User: The target is the bacterial cold shock-like protein CspA.

Target sequence: MELGKLKWFNVEKGYGFISPSNGSGDDVFVHISTLNDAKIDPSTFKEGQRVSFDLTTNKQGKVSAINLKLIADGA

Starting minibinder: SLALRRIFLVIAREENSPEPRIYIAVYDKRKGTLTLIDPRTRKAEEWPAPGQVDQVIYFALEEIEGGKIKEIEIIEIAAN

Predicted complex (target, then binder):
């Protein structure tokens, strides 16, 4: 499990990037299907939204986010 | 790199296809965009890219080619 904040998400193109909270890695790619799987409305997924996620690696060796969950402020 | 513009040759190989698909990708650091150009049709499409150009190229090609991409080779051919 990784923690981070949404850097940006482009609904028209269906992807965005998460800034990891540990500060040691590159920004993490997130596809709109990950939002859909998590039942997150992409139009409400805004810059600065705190999230938890797992990492996966595609066949090109590129890392992306899966199992995305929103972290509520004050929760 | 401090280059403001980077140009890539992109060779996309589809599963069960003997011929690769060729694209030109232009990264504009100032705009934070990647333009993917099909040299045969001269059609161009702009994609947001705050960085991680390789990952944006891969995603764009998966969308354009409908998920049939087996392998992508990305070769930087110019920077300025």
């Amino acid at each position: 499990m990784e923690l981070g904040k949404l850097k940006w998400f482009n609904v028209e193109k269906g992807y965005g990037f998460i800034s990891p909270s540990n500060g040691s890695g590159d920004d993490v790619f997130v596809h709109i299907s990950t939002l859909n799987d998590a039942k997150i409305d992409p139009s409400t997924f805004k810059e600065g939204q705190r999230v938890s996620f797992d990492l996966t690696t595609n066949k090109q060796g590129k890392v992306s986010a899966i199992n995305l969950k929103l972290i509520a402020d004050g929760a | 790199s401090l280059a403001l513009r980077r140009i890539f040759l992109v060779i996309a190989r589809e599963e069960n296809s003997p011929e690769p698909r060729i694209y030109i990708a232009v990264y504009d650091k100032r705009k934070g965009t990647l333009t993917l150009i099909d040299p045969r049709t001269r059609k161009a499409e702009e994609w947001p890219a705050p960085g991680q150009v390789d990952q944006v190229i891969y995603f764009a090609l998966e969308e354009i080619e409908g998920g049939k991409i087996k392998e992508i080779e990305i070769i930087e051919i110019a920077a300025n």

Reply: All structures and outcomes here are computed predictions, untested by experiment.

User: What happens in the first round, with the binder's Ala49 to Gly and Phe59 to Leu?

Reply: The variant is predicted to bind more weakly than the starting design, which remains the incumbent. Ala49 has no stable contact, but Phe59, in helix 1, rests against the target's Tyr15, Phe29 and His31. The variant cannot be placed reliably. Leucine may cover those rings poorly, or glycine may loosen the loop.

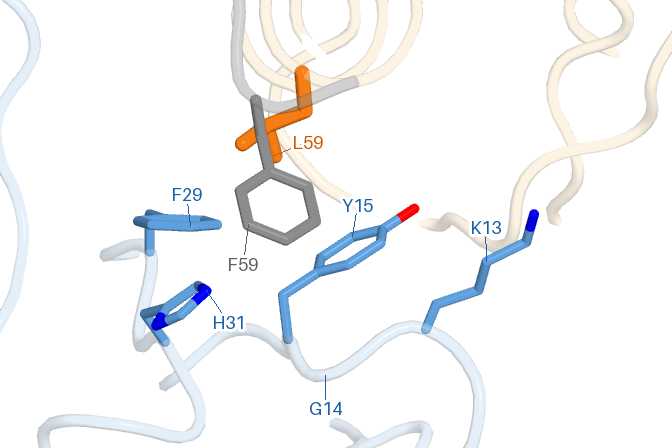
Phe59 to Leu near the target's Tyr15, Phe29 and His31, with the old side chain gray, the new one orange and target residues blue. Throughout, dashed lines are the polar contacts of just the one model drawn; the text follows the consensus of the predictions, so the two can differ.

User: And Val56 to Ile with Glu63 to Pro?

Reply: Predicted binding is weaker, with no dependable pose. In helix 1, Val56 sits against the target's Tyr15 and Phe17, while Glu63 only grazes its His31. Isoleucine could crowd the rings, and proline could disrupt the helix.

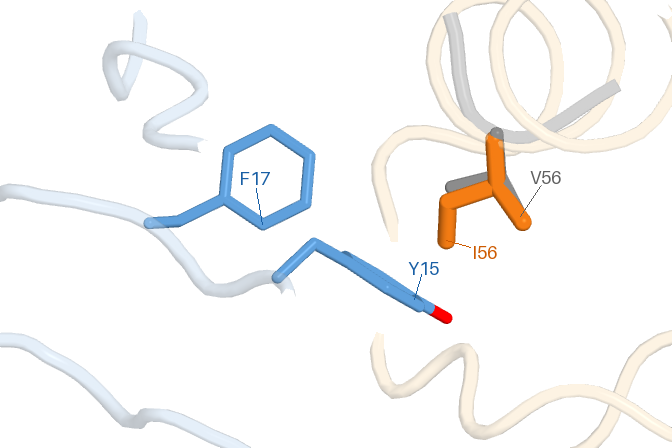
Val56 to Ile beside the target's Tyr15 and Phe17.

User: What about Pro48 to Trp and Gln52 to Met?

Reply: This pair is also predicted to bind more weakly, and its placement is uncertain. Pro48, in strand 4, nestles among the target's Trp8, Asn10, Lys13 and Tyr15, with a backbone hydrogen bond to Tyr15. Gln52 touches the target's Phe17 and Asp27, bonding to the latter's backbone. Tryptophan may be too bulky, and methionine lacks glutamine's hydrogen-bonding amide.

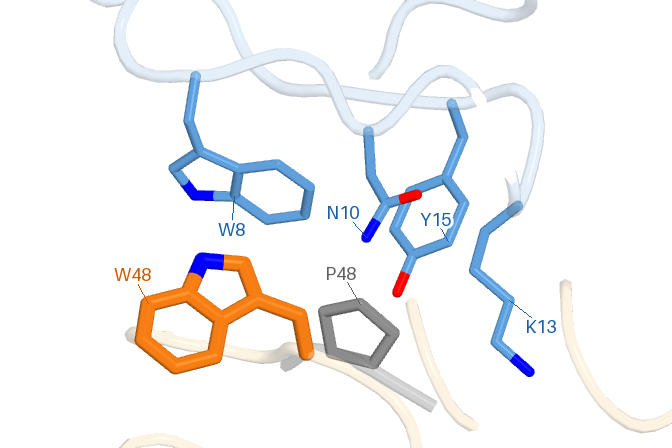
Pro48 to Trp among the target's Trp8, Asn10, Lys13 and Tyr15.

User: Ala60 to Met alone?

Reply: It is expected to bind more weakly, with no clear pose. Ala60 makes no lasting target contact, so the interface offers no explanation. A longer side chain might disturb how helix 1 packs within the binder.

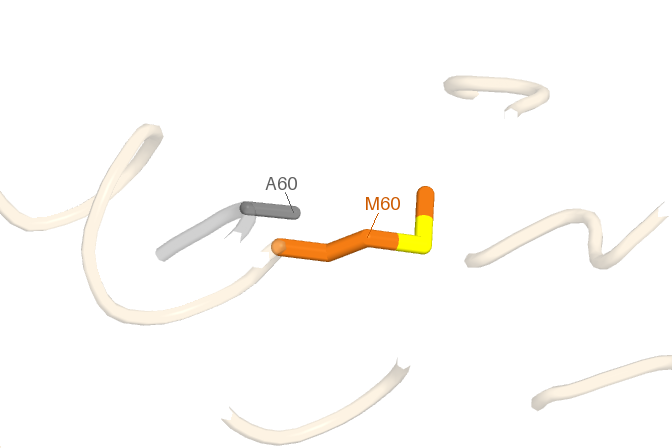
Ala60 to Met, with no target residue close enough to draw.

User: Glu45 to Lys with Glu71 to Ile?

Reply: The prediction is weaker binding. Glu45, in strand 4, forms a salt bridge with the target's Lys13, and Glu71 just brushes its Gln60. The variant has no reliable pose, but turning that attraction into a repulsion is a plausible cause.

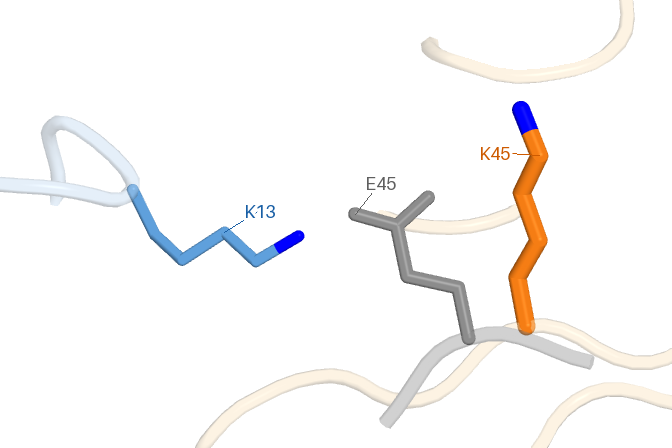
Glu45 to Lys near the target's Lys13.

User: Gly51 to Asp?

Reply: This is predicted to bind more tightly and becomes the incumbent. Neither residue at this loop position holds a steady contact. Elsewhere, the binder's Gln52 gains the target's Asp26 and the binder's Asp54 gains its Lys62, while Pro48 stops packing against the target's Tyr15 and Pro50 leaves its Trp8. The benefit may be indirect, through a less flexible loop.

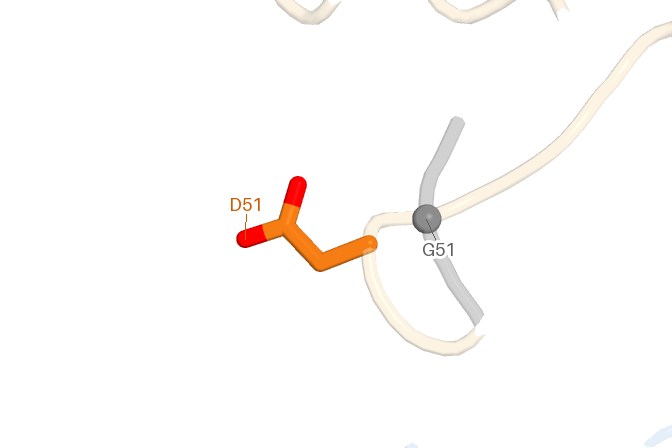
Gly51 to Asp, with no target residue close enough to draw.

User: Glu45 to Ile and Glu46 to Tyr?

Reply: Together they are predicted to bind more weakly. Tyr46 makes a backbone hydrogen bond to the target's Lys13, which Glu46 only skims, but Ile45 gives up the salt bridge to that lysine. With the earlier Lys45 variant, this suggests that an acid suits position 45.

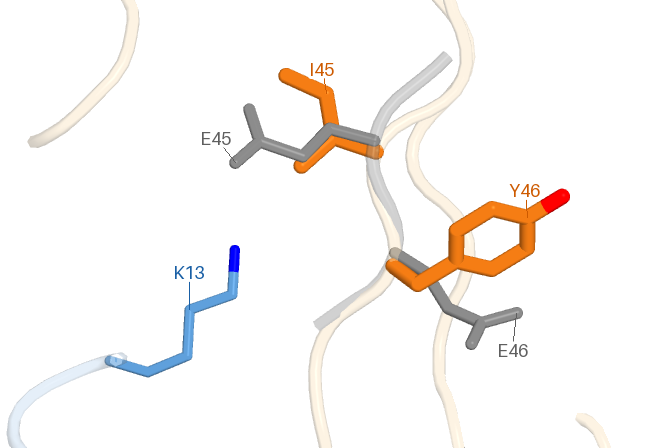
Glu45 to Ile and Glu46 to Tyr beside the target's Lys13.

User: Trp47 to Phe with Pro50 to Arg?

Reply: Predicted binding is about the same, so the incumbent stays. The smaller Phe47 hardly reaches the target's Lys13 and Tyr15, which Trp47 lies against. Position 50 moves from the target's Phe17 to its Trp8, and the binder's Asp51 gains a salt bridge to its Lys7. Other contacts shift too, and gains and losses may cancel.

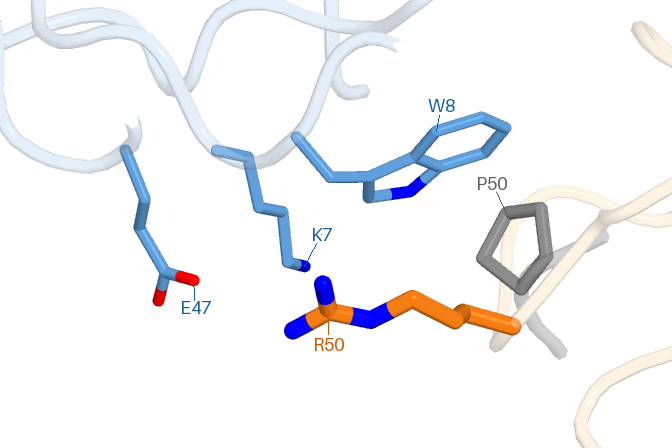
Pro50 to Arg near the target's Lys7, Trp8 and Glu47, with the old binder laid onto the new pose.

User: And Pro50 to Arg with Lys70 to Glu?

Reply: This combination is predicted to bind more tightly, and both mutations carry forward. Arg50 again trades the target's Phe17 for Trp8, whose ring suits arginine's flat, charged tip, and it hydrogen bonds to the target's Lys7 backbone. Position 70 only brushes the target's Gln60 either way. The binder's Glu15 gains a salt bridge to the target's Lys59, and Pro48 regains the target's Tyr15, though Gln52 and Asp54 lose contacts. Keeping Trp47 or adding negative charge could explain the difference from the previous round.

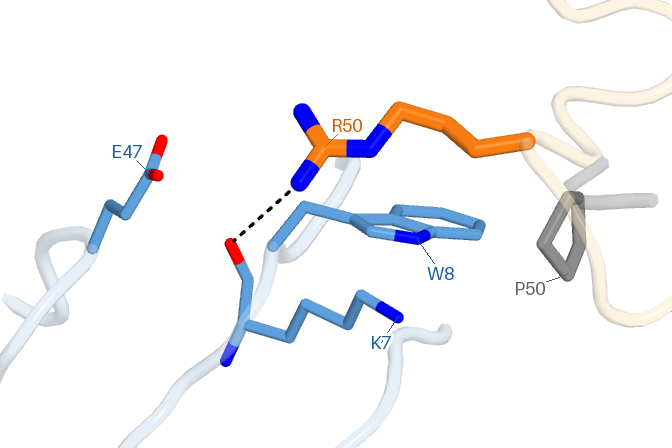
Pro50 to Arg beside the target's Lys7, Trp8 and Glu47, with the old binder laid onto the new pose.

User: Ala49 to Leu and Arg50 to Ile?

Reply: The variant is predicted to bind far more weakly and has no trustworthy pose. Isoleucine cannot reproduce Arg50's charged stacking on the target's Trp8, and leucine adds bulk where Ala49 just grazes that ring. Either could be responsible.

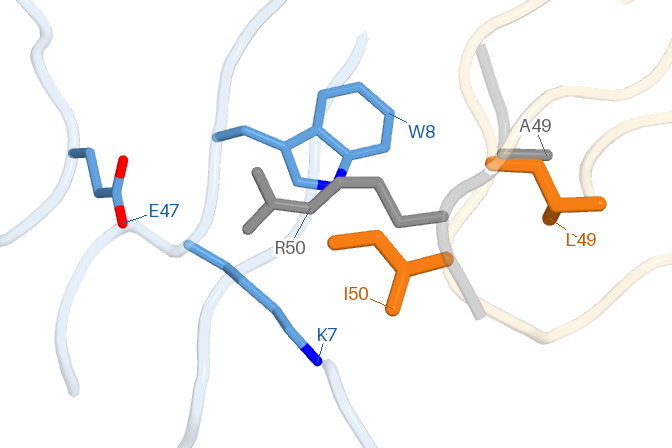
Arg50 to Ile and Ala49 to Leu near the target's Lys7, Trp8 and Glu47.

User: Val56 to Leu alone?

Reply: Computed binding is much weaker, and the pose becomes uncertain. Valine fits against the target's Tyr15 and Phe17. Leucine is similarly hydrophobic but longer, so size and shape probably matter here, consistent with the Ile56 variant.

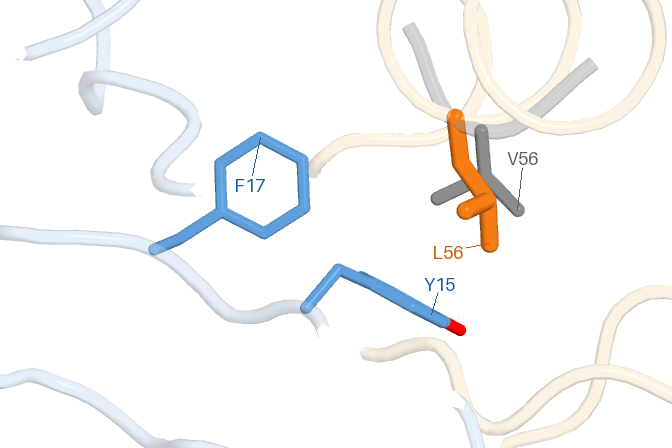
Val56 to Leu beside the target's Tyr15 and Phe17.

User: Glu71 to Gln?

Reply: Predicted binding is essentially unchanged, and the mutation is not kept. Neither residue in strand 5 holds on to the target. The bridge from the binder's Glu15 to the target's Lys59 disappears, apparently at little cost.

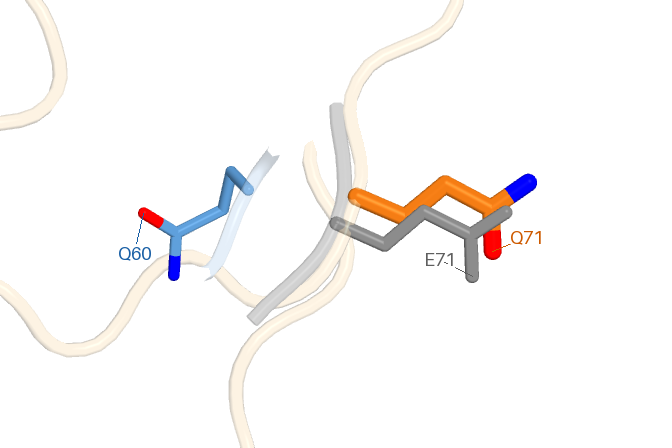
Glu71 to Gln near the target's Gln60.

User: Pro48 to Tyr with Glu70 to Thr?

Reply: They are predicted to bind far more weakly, with no dependable placement. Glu70 scarcely meets the target's Gln60, whereas Pro48 sits among its Trp8, Asn10, Lys13 and Tyr15. Like tryptophan, tyrosine may be too large for that space.

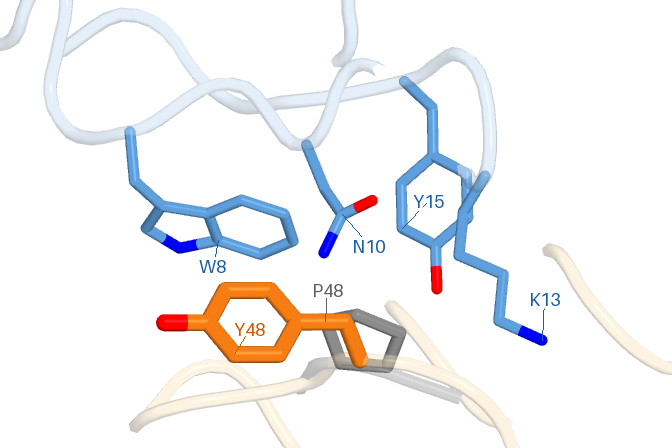
Pro48 to Tyr among the target's Trp8, Asn10, Lys13 and Tyr15.

User: Glu70 to Thr with Glu71 to Asp?

Reply: Expected binding stays level, and the incumbent stands. Thr70 loses the faint touch on the target's Gln60, and position 71 remains without stable contact. The binder's Glu15 salt bridge and Glu46 backbone bond also drop out. Since Thr70 is tolerated here, Tyr48 is the likelier cause of the previous result.

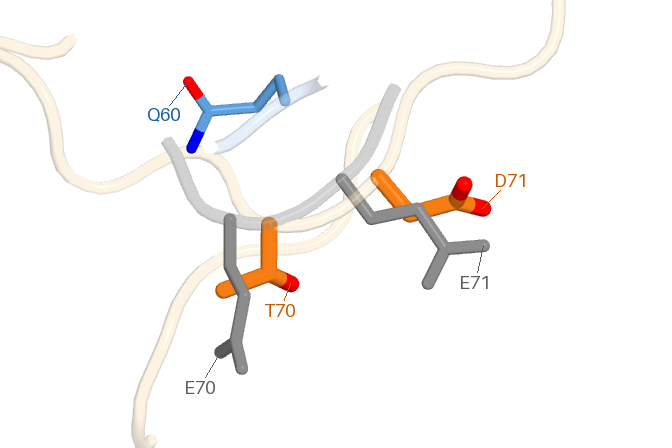
Glu70 to Thr and Glu71 to Asp near the target's Gln60.

User: Asp51 to Tyr and Phe59 to Ile?

Reply: The prediction is much weaker binding, without a reliable pose. In the incumbent, Asp51 pairs with the target's Lys7, despite lying near its like-charged Asp27. Tyrosine removes that charge, while isoleucine removes the ring facing the target's Tyr15, Phe29 and His31. The two effects cannot be separated.

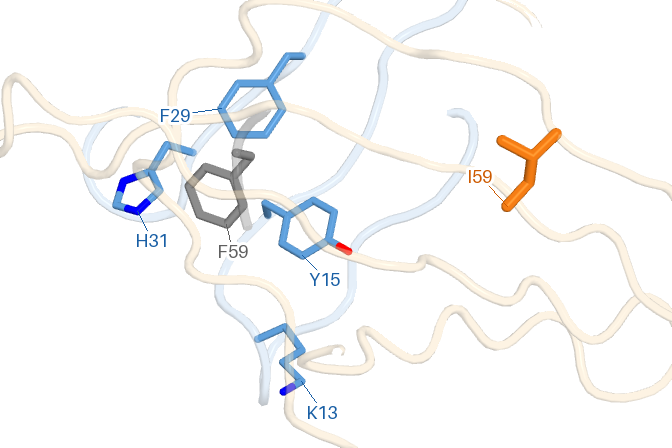
Phe59 to Ile near the target's Lys13, Tyr15, Phe29 and His31, with the variant laid onto the earlier design's pose.

User: Ile69 to Val?

Reply: It is predicted to bind about equally well and is not adopted. Both loop residues only skim the target's Gln60, so one methyl group seems unimportant. The binder's Glu15 again loses its salt bridge.

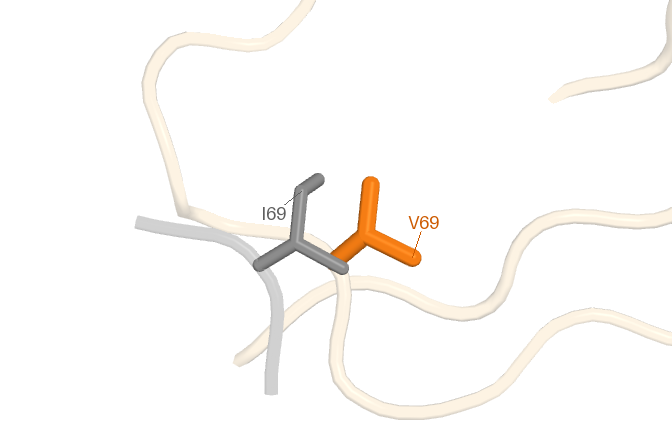
Ile69 to Val, with no target residue close enough to draw.

User: Gln55 to Tyr with Tyr58 to Phe?

Reply: This variant is predicted to bind more tightly and takes over as incumbent. Gln55, in helix 1, touches the target's Phe17 and bonds to its Asp27 backbone. Tyr55 spreads across the target's Phe17, Phe29, Lys62 and Val63, bonding to the Val63 backbone instead. Phe58 keeps Tyr58's contacts with the target's Gln60 and Lys62. Although Glu46 and Gln52 lose contacts, fuller coverage of the aromatic surface probably explains the gain.

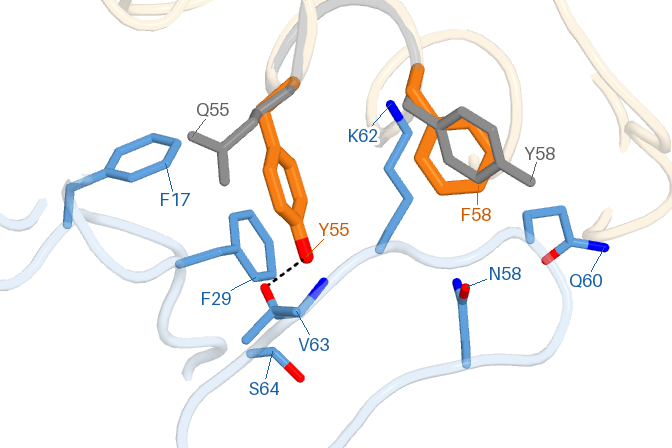
Gln55 to Tyr and Tyr58 to Phe near the target's Phe17, Phe29, Gln60, Lys62 and Val63.

User: Glu46 to Asp and Ala60 to Met?

Reply: Modelled binding is far weaker, which the contacts do not explain. Position 46 still grazes the target's Lys13, and position 60 still has no steady partner. The binder's Asp51 even loses its unfavorable closeness to the target's Asp27. Met60 is suspect, given its earlier result alone, though aspartate also suits strands poorly.

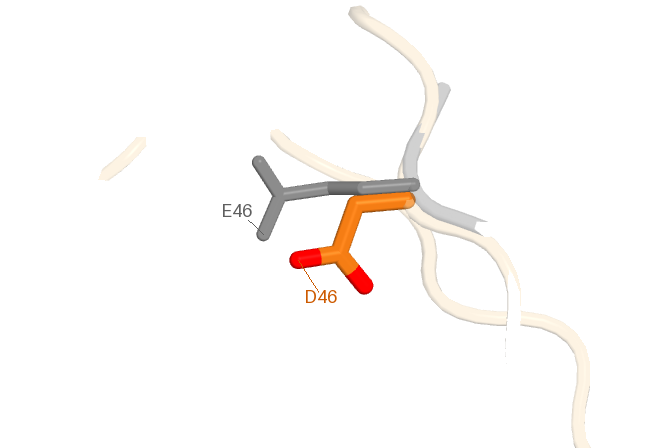
Glu46 to Asp, with no target residue close enough to draw.

User: The binder's Tyr27 to Phe, with Tyr55 to Gln?

Reply: The pair is predicted to bind more weakly. Position 27, in strand 2, has no stable contact either way. Gln55 returns to the target's Phe17 and Asp27 backbone, giving up Phe29, Lys62 and Val63, while the binder's Gln52 regains the target's Trp8. Since Phe58 remains, this supports Tyr55 as the source of the earlier gain without isolating it.

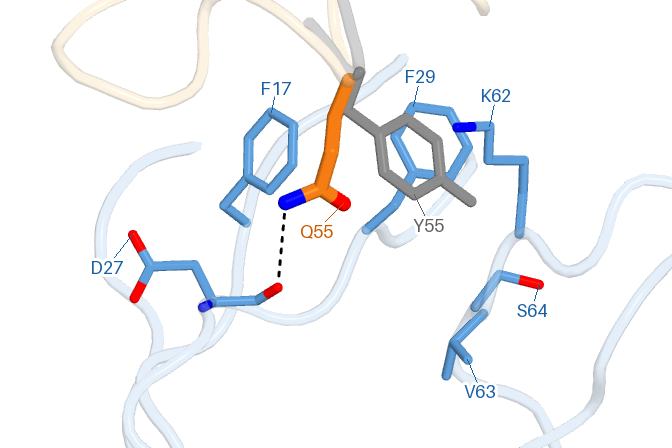
Tyr55 to Gln near the target's Phe17, Asp27, Phe29, Lys62 and Val63.

User: Which design is best overall, and what does this target want?

Reply: The best carries Pro50 to Arg, Gly51 to Asp, Gln55 to Tyr, Tyr58 to Phe and Lys70 to Glu. It is predicted to bind far more tightly than the start, with a confidently modelled interface.

Final sequence: SLALRRIFLVIAREENSPEPRIYIAVYDKRKGTLTLIDPRTRKAEEWPARDQVDYVIFFALEEIEGGKIEEIEIIEIAAN

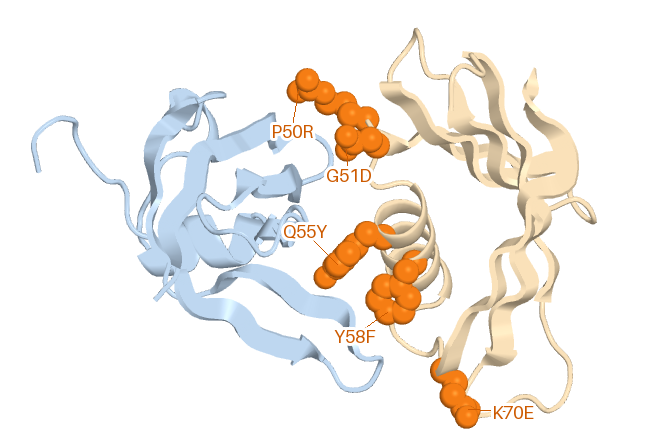
The final complex, with the target pale blue, the binder pale orange and side chains that differ from the start as orange spheres.

The predictions favor close coverage of the target's exposed aromatic rings. On helix 1, that means Tyr55 over the target's Phe17 and Phe29, a small Val56 against its Tyr15 and Phe17, and an aromatic Phe59 against its Tyr15, Phe29 and His31, with Phe58 beside its Gln60 and Lys62. On strand 4, compact Pro48 fits between the target's Trp8 and Tyr15, flanked by Trp47.

At the edge, they favor Arg50 on the target's Trp8, Asp51 near its Lys7, a polar Gln52 at its Asp27, and probably an acid at 45 near its Lys13. Binder positions 69 to 71 tolerate modest changes. The predictions argue against extra bulk at 48, 56 or 60 and, less certainly because those mutations came in pairs, against losing the rings at 55 and 59 or the charges at 45, 50 and 51.